Target, a PIN domain nuclease from Desulfurococcales: MNKKDYQILLDTSFLLPFLGFKTDDIIINTLPKLRRYYLYYSDLSLLEALWKISKIVKKENLEIIIEGIRLIKKDLYHIRLDERAIEIAINLYMLGHKDLIDDLLYGIAISQDLMFLSIDRSLESFIKEHGYENVFIHPEEIE

Starting binder, a 112-residue nanobody: EVQLVESGGGLVQAGGSLRLSCVASGITFRLIIMAWYRQPPGNERDWVATIINNNKGYADSVKGRFTVSRDNAKNTLYLQMNSLEPEDTATYYCWDFENKIWGQGTLVTVSS

Folding the sequences together gives this model.
Amino acid sequence: MNKKDYQILLDTSFLLPFLGFKTDDIIINTLPKLRRYYLYYSDLSLLEALWKISKIVKKENLEIIIEGIRLIKKDLYHIRLDERAIEIAINLYMLGHKDLIDDLLYGIAISQDLMFLSIDRSLESFIKEHGYENVFIHPEEIE
Amino acid sequence: EVQLVESGGGLVQAGGSLRLSCVASGITFRLIIMAWYRQPPGNERDWVATIINNNKGYADSVKGRFTVSRDNAKNTLYLQMNSLEPEDTATYYCWDFENKIWGQGTLVTVSS
């Protein structure tokens, strides 16, 4: 194992429990196992999470969401989008993977030498078919 | 300085129930992510249950028998353990994800 194996970029689904939203059991059961890892988040994932919940959010949820964002910023390492991540994402988009936020998150993981924790296998399959480096790590591999 | 103190352990017969408590002190804001672990005699600590806001997760071995809950007003995390089995014998620890601290543990012994 190299240093990268302990540095994990979380996809958006792993941020949702922090914001007080119900998620799949696999997400909830994985988070406690990550205590030995260095965990990273992108503002892209925060934007995507807020976008997804904006359709169902109510005033009574606001306090939980704000406290959740505060915890994310306190406990997780913030990582910025850079030009290499953008180049990778645009290439994936032009090749046919039309989820730009996921493409950018993958690009960040490559550019910053991080593993990418996701429960969605679609992008992983796509990058393998096109000869891209596989930096995905899955919940069943955590421990 | 944050401290966690577990209590409620003891000796119980198989099929019985216990409720464990973990009281947090030195905390000035809400506990968002807390977990229970257990360490059987001569073994490593194993994950038991997690609570994250309104989400709860359980190890397969305790699902349906154990329930995690909390009372934020009392800064207390609970583990309700029902239908106890000898295999549940362990020292039970609470873990605070944010502050990365363990409690001192409370021993649960389940007799056959």
């Amino acid at each position: 194992m190299n240093k990268k194996d302990y540095q994990i970029l979380l996809d958006t689904s792993f941020l949702l429990p922090f914001l007080g939203f119900k998620t799949d059991d696999i997400i909830i059961n994985t988070l406690p196992k990550l205590r030995r890892y260095y965990l990273y988040y992108s503002d892209l994932s925060l934007l995507e999470a807020l976008w997804k919940i904006s359709k169902i959010v109510k005033k009574e949820n606001l306090e939980i969401i704000i406290e959740g964002i505060r915890l994310i910023k306190k406990d997780l390492y913030h990582i910025r989008l850079d030009e290499r991540a953008i180049e990778i994402a645009i290439n994936l988009y032009m090749l046919g993977h039309k989820d730009l936020i996921d493409d950018l998150l993958y690009g960040i993981a490559i550019s910053q030498d991080l593993m990418f924790l996701s429960i969605d296998r679609s992008l992983e399959s796509f990058i393998k078919e096109h000869g891209y480096e596989n930096v995905f790590i899955h919940p069943e591999e955590i421990e | 300085e944050v401290q966690l103190v577990e209590s409620g352990g003891g000796l119980v017969q198989a099929g019985g129930s216990l409720r464990l408590s973990c009281v947090a002190s030195g905390i000035t804001f809400r506990l968002i992510i807390m977990a229970w672990y257990r360490q059987p005699p001569g073994n490593e600590r194993d994950w038991v249950a997690t609570i994250i806001n309104n989400n709860k997760g359980y190890a397969d071995s305790v699902k349906g028998r154990f329930t995690v809950s909390r009372d934020n007003a009392k800064n207390t995390l609970y583990l309700q353990m029902n239908s106890l089995e000898p295999e549940d014998t362990a020292t039970y620890y609470c873990w605070d994800f944010e502050n990365k601290i363990w409690g001192q543990g409370t021993l649960v012994t389940v007799s056959s």

The site combines a largely nonpolar helical surface (target P17, F18, I28, L31, P32 and L71), a stretch of accessible backbone (G20 to T23) and charged residues such as R35, K74 and D75. The nanobody meets it with all three CDRs and part of its framework. Numbering is sequential along each chain, not by an antibody scheme. Every structure and every effect on binding here comes from computation, not experiment. Each mutant is built on the current lead, the best design so far, and compared with it.

## Mutant 1: I52V/G57D

In the I52V/G57D variant, the predicted interaction with the target is greatly weakened. In CDR2, I52 rests against target P17, I28 and L31, while G57 only grazes I28 and N29. The mutant has no reliable modelled pose. Valine may underfill the nonpolar patch, or aspartate may crowd a spot suited to glycine, but the two effects cannot be separated.

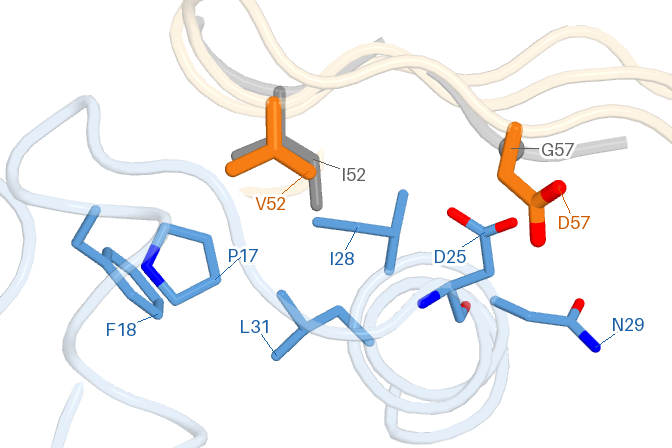
I52V/G57D near target P17, I28, N29 and L31, with old side chains in gray, new ones in orange and target residues in blue. Throughout, dashed lines are the polar contacts of just the one model drawn; the text follows the consensus of the predictions, so the two can differ.

## Mutant 2: N53D

Our calculations indicate that N53D disfavors complex formation. In CDR2, N53 hydrogen-bonds to the backbone of target P17 and F18 and lies against G20. With aspartate, the binder cannot be placed with confidence. The two side chains are similar in shape, but only asparagine can donate hydrogen bonds to backbone carbonyls, which is probably what this spot requires.

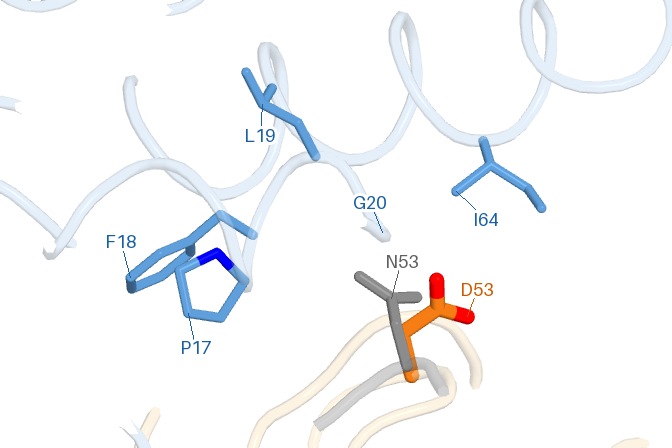
N53D beside target P17, F18 and G20.

## Mutant 3: T50Y

The predicted affinity conferred by T50Y trails that of the current lead. T50, in CDR2, sits against target P32. Tyrosine keeps that contact and reaches L31, but binder I52 loses touch with target I28. The ring may be too bulky to fit without disturbing its neighbor.

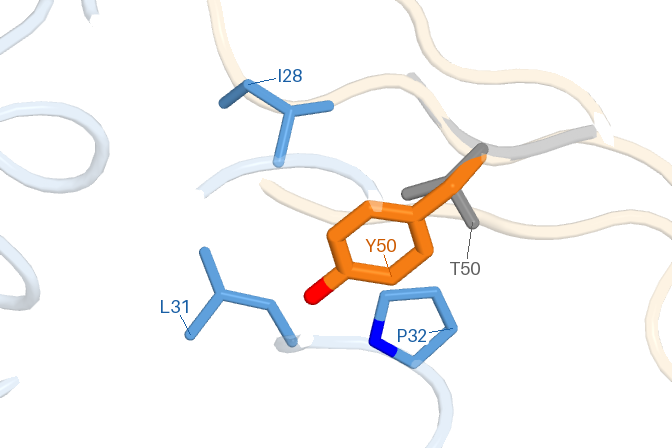
T50Y with target I28, L31 and P32.

## Mutant 4: Y58S

Carrying Y58S, the binder is expected to attach about as firmly as before. Tyrosine and serine at this CDR2 position both just brush target N29, so the aromatic ring seems to contribute little.

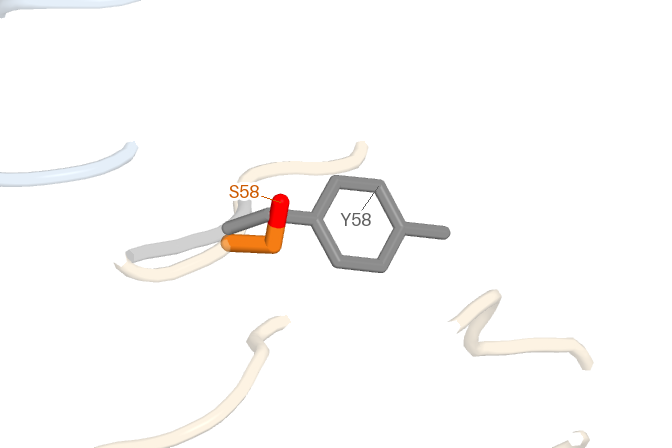
Y58S, with no target residue near enough to be drawn.

## Mutant 5: N53G

In the N53G variant, the modelled interaction is severely weakened. Glycine removes the side chain that meets target P17, F18 and G20, and no dependable pose remains. Since this change adds no charge, losing the amide appears costly in itself, and extra loop flexibility may add to the cost.

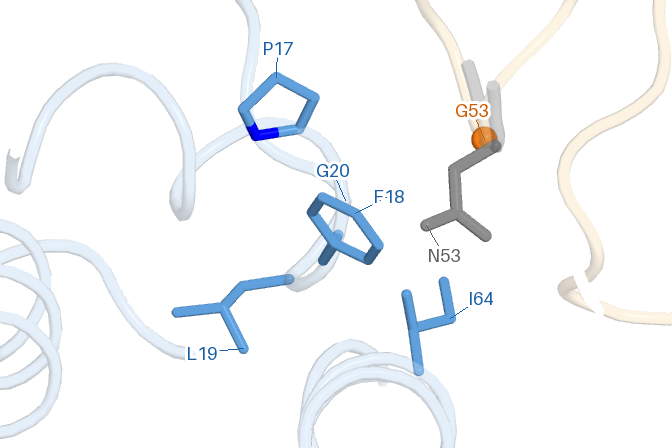
N53G next to target P17, F18 and G20.

## Mutant 6: I32L/N55V

Our calculations indicate that I32L/N55V is roughly neutral toward complex formation. In CDR1, leucine keeps the contact of I32 with target L71 but drops E67. In CDR2, N55 hydrogen-bonds to the backbone of target F21 and T23, whereas valine makes only nonpolar contacts, with P17, G20, F21 and I28.

The surroundings shift too. Binder N53 trades its bond to target P17 for one to I64, and binder F97 meets R35, while binder I52 and E98 let go of I28 and L71, respectively. Gains and losses may cancel, so neither change can be called neutral alone.

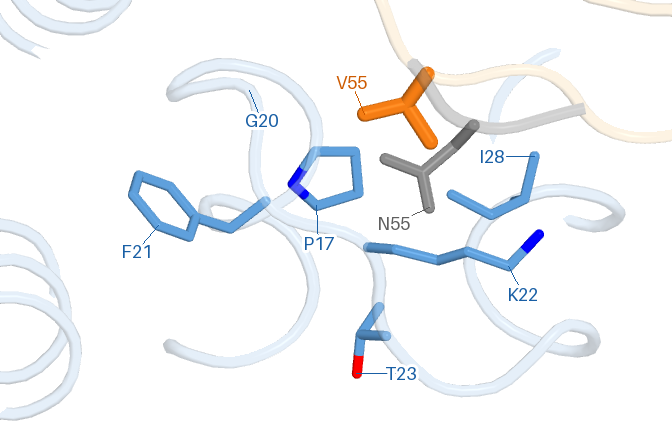
N55V among target P17, G20, F21, T23 and I28.

## Mutant 7: R30N/N55D

The predicted affinity conferred by R30N/N55D falls far below that of the current lead. R30, in CDR1, only skims target I64, while N55 bonds to the target backbone. The mutant's pose is too uncertain to read. A carboxylate facing backbone carbonyls is a plausible cause, although R30N may share the responsibility.

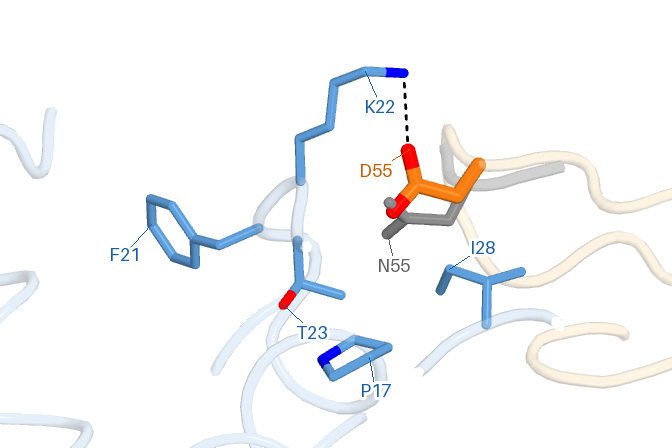
N55D near target F21, K22, T23 and I28.

## Mutant 8: F97W

Carrying F97W, the binder is predicted to attach more firmly. F97, in CDR3, hardly reaches target D75. Tryptophan lies against R35 and L39 and hydrogen-bonds to D75, and the backbone of binder Y58 gains a bond to target N29. The indole probably suits this mixed surface because it offers both a broad ring and an NH donor. This mutant becomes the current lead.

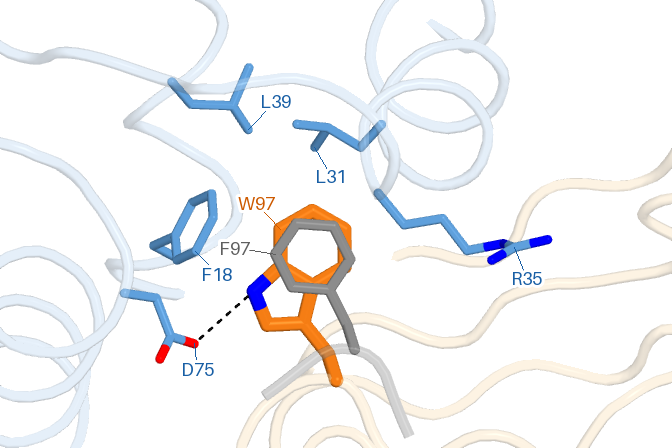
F97W with target R35, L39 and D75.

## Mutant 9: N53L

In the N53L variant, the computed interaction is weakened. Leucine touches target G20 and I64 but forfeits the hydrogen bonds to P17 and F18. Binder I32 also loses its packing against target L71, as does framework Y37 against R35. Aspartate, glycine and leucine all lack a side-chain donor, which is the simplest explanation for their shared decline.

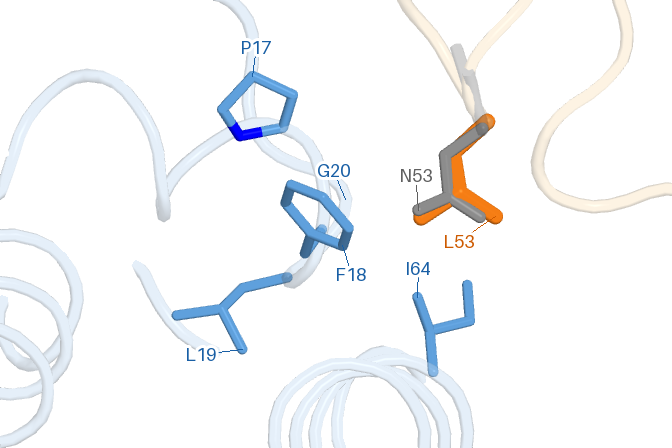
N53L beside target P17, F18, G20 and I64.

## Mutant 10: N55V

Our calculations indicate that N55V on its own disfavors complex formation. Valine nestles against target G20, F21, K22 and I28 but gives up the backbone bonds to F21 and T23. The bonds from binder N53 to target P17 and from binder Y58 to N29 also go, along with the packing of binder Y37 on R35.

New contacts of binder N53 with I64 and W97 with L34 evidently do not make up the difference. The same change was tolerated alongside I32L on the starting design, so its cost seems to depend on context.

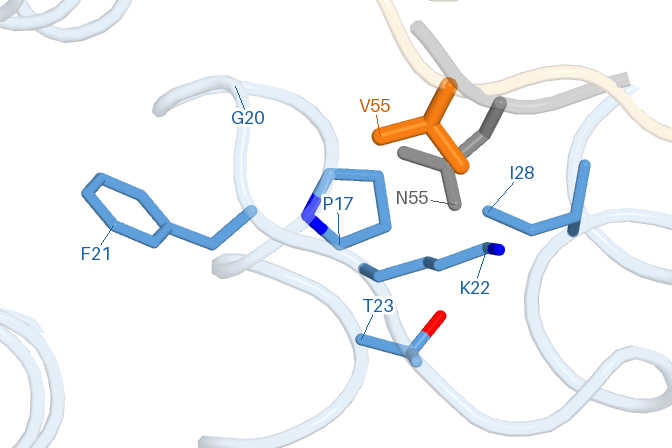
N55V against target G20, F21, K22 and I28.

## Mutant 11: N54S/W97F

The predicted affinity conferred by N54S/W97F is lower than that of the current lead. In CDR2, N54 touches target K22 and bonds to it through the binder backbone, whereas serine only skims G20. Phenylalanine at 97 touches target D75 but cannot hydrogen-bond to it, and loses R35 and L39. Undoing the earlier F97W gain probably matters, though the share of N54S is unknown.

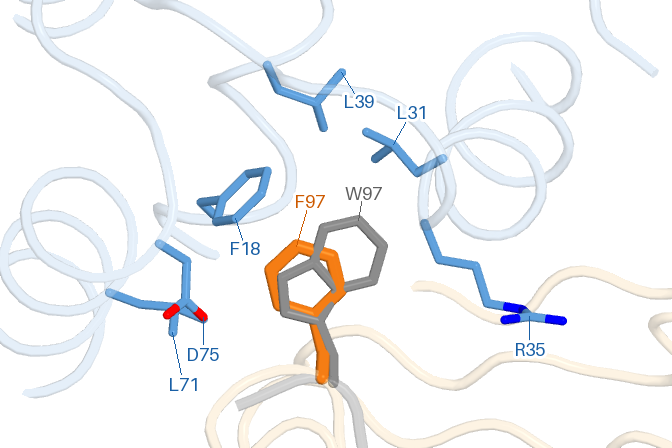
W97F with target R35, L39 and D75.

## Mutant 12: T50I

Carrying T50I, the binder is expected to hold the target more firmly. Isoleucine touches target P32 just as threonine does, and binder Y37 actually loses its hydrogen bond and packing with target R35, so the contacts do not explain the gain. Possibly a compact nonpolar side chain matches the proline ring better than threonine, without the bulk of tyrosine. T50I joins F97W in the current lead.

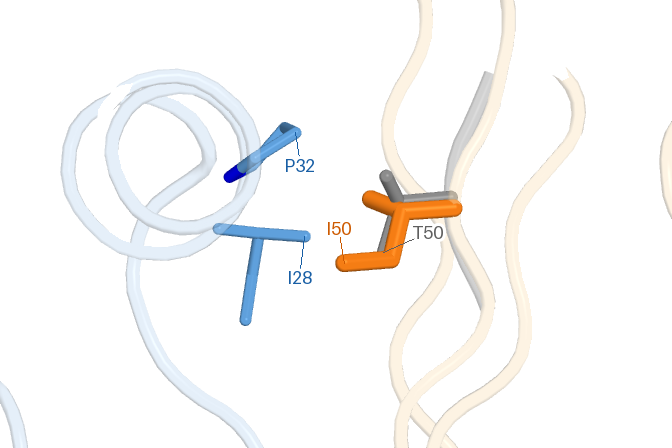
T50I near target I28 and P32.

## Mutant 13: I33V

In the I33V variant, the predicted interaction is essentially preserved. I33, in CDR1, spans target F18 and L71, while the shorter valine reaches only F18. The L71 contact appears dispensable here, and the current lead keeps I33.

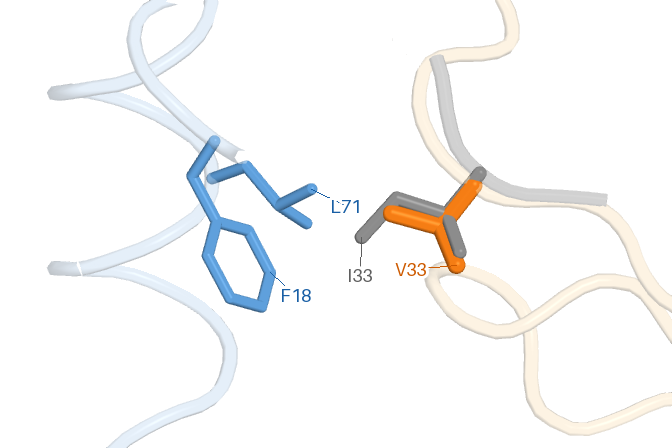
I33V facing target F18 and L71.

## Mutant 14: I32Q/Y58Q

Our calculations indicate that I32Q/Y58Q has little effect on complex formation. Glutamine at 32 gives up target E67 and L71 and finds no lasting partner. Glutamine at 58 retains the bond to target N29, which uses the binder's backbone and so need not depend on tyrosine. Neither change is carried forward.

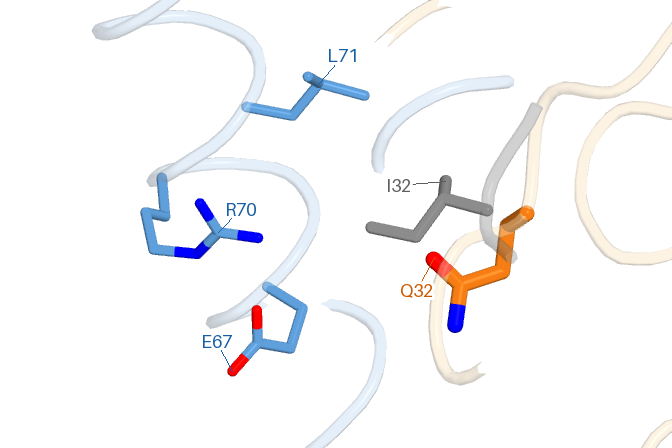
I32Q near target E67, R70 and L71.

## Mutant 15: I32V/N99R

The predicted affinity conferred by I32V/N99R about equals that of the current lead. Valine at 32 keeps target L71 but not E67. In CDR3, N99 is only marginally in contact with target K74, and arginine forms no persistent contact. Both positions seem peripheral, and the current lead stands.

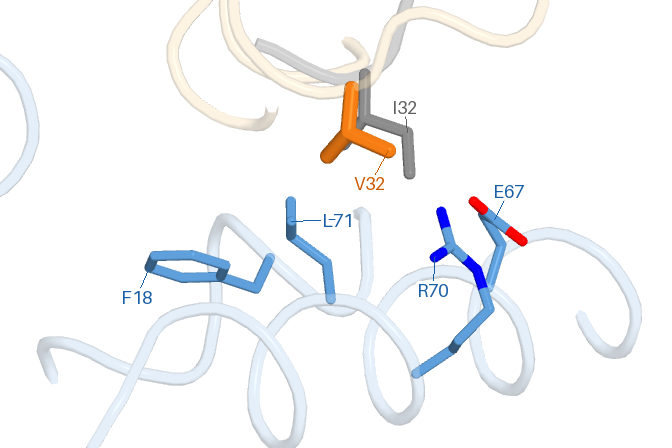
I32V with target E67, R70 and L71.

## Mutant 16: N55Q/Y58L

Carrying N55Q/Y58L, the binder is predicted to attach more firmly. Glutamine keeps the bonds to the backbone of target F21 and T23 and the contact with I28, and it reaches K22, which N55 no longer touches in the current lead. Leucine at 58 loses the backbone bond to target N29 and only grazes it, while binder I52 gains target F18.

A longer amide may add packing without sacrificing hydrogen bonds, but neither change is tested alone, so the credit belongs to the pair. Both are carried forward.

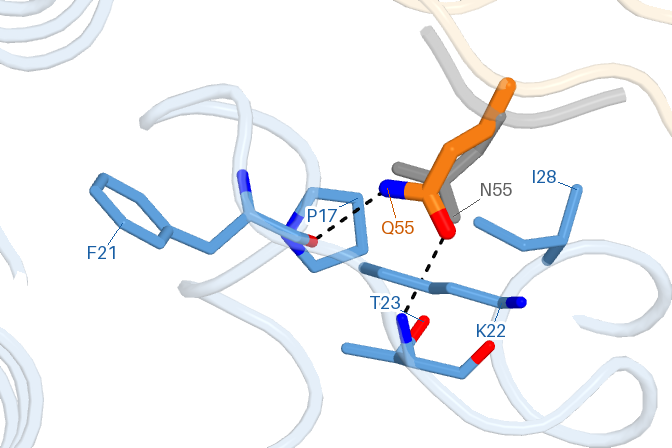
N55Q alongside target F21, K22, T23 and I28.

## The resulting design

The best design overall is T50I/N55Q/Y58L/F97W, which has a confidently modelled interface and is predicted to bind far better than the starting nanobody.

Its sequence: EVQLVESGGGLVQAGGSLRLSCVASGITFRLIIMAWYRQPPGNERDWVAIIINNQKGLADSVKGRFTVSRDNAKNTLYLQMNSLEPEDTATYYCWDWENKIWGQGTLVTVSS

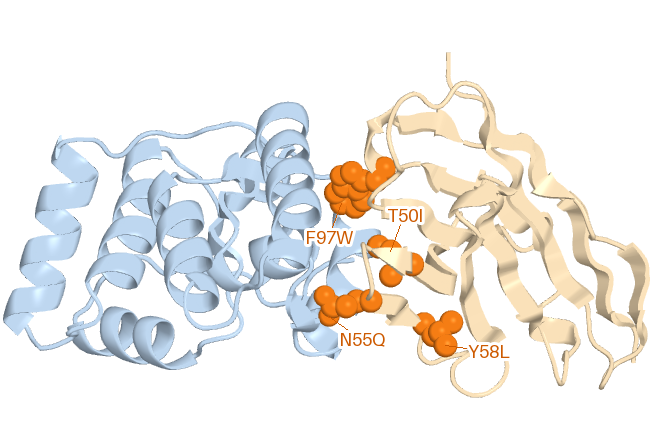
The whole final complex, with the target in pale blue, the binder in pale orange and side chains that differ from the start as orange spheres.

## What this target wants

The predictions favor neutral amides facing the target backbone: asparagine at binder 53 for P17 and F18, and glutamine or asparagine at 55 for F21 and T23. They favor isoleucine at 50, against target P32, next to the retained I52, which covers P17, F18, I28 and L31. At 97 they favor tryptophan, which in the final model touches target L31 and L39 and donates a hydrogen bond to D75.

Other contacts are modelled but untested by substitution. Binder Y37 and W47 meet target P32, W95 and W102 lie against R35, E98 forms salt bridges with R70 and K74, and K100 pairs with D75. Binder positions 32, 33, 58 and 99 appear more forgiving.

The predictions argue against aspartate, glycine or leucine at 53, a bulky ring at 50, and valine at 55 as a lone change. I52V/G57D, R30N/N55D and N54S/W97F are also best avoided, though each is judged only as a pair.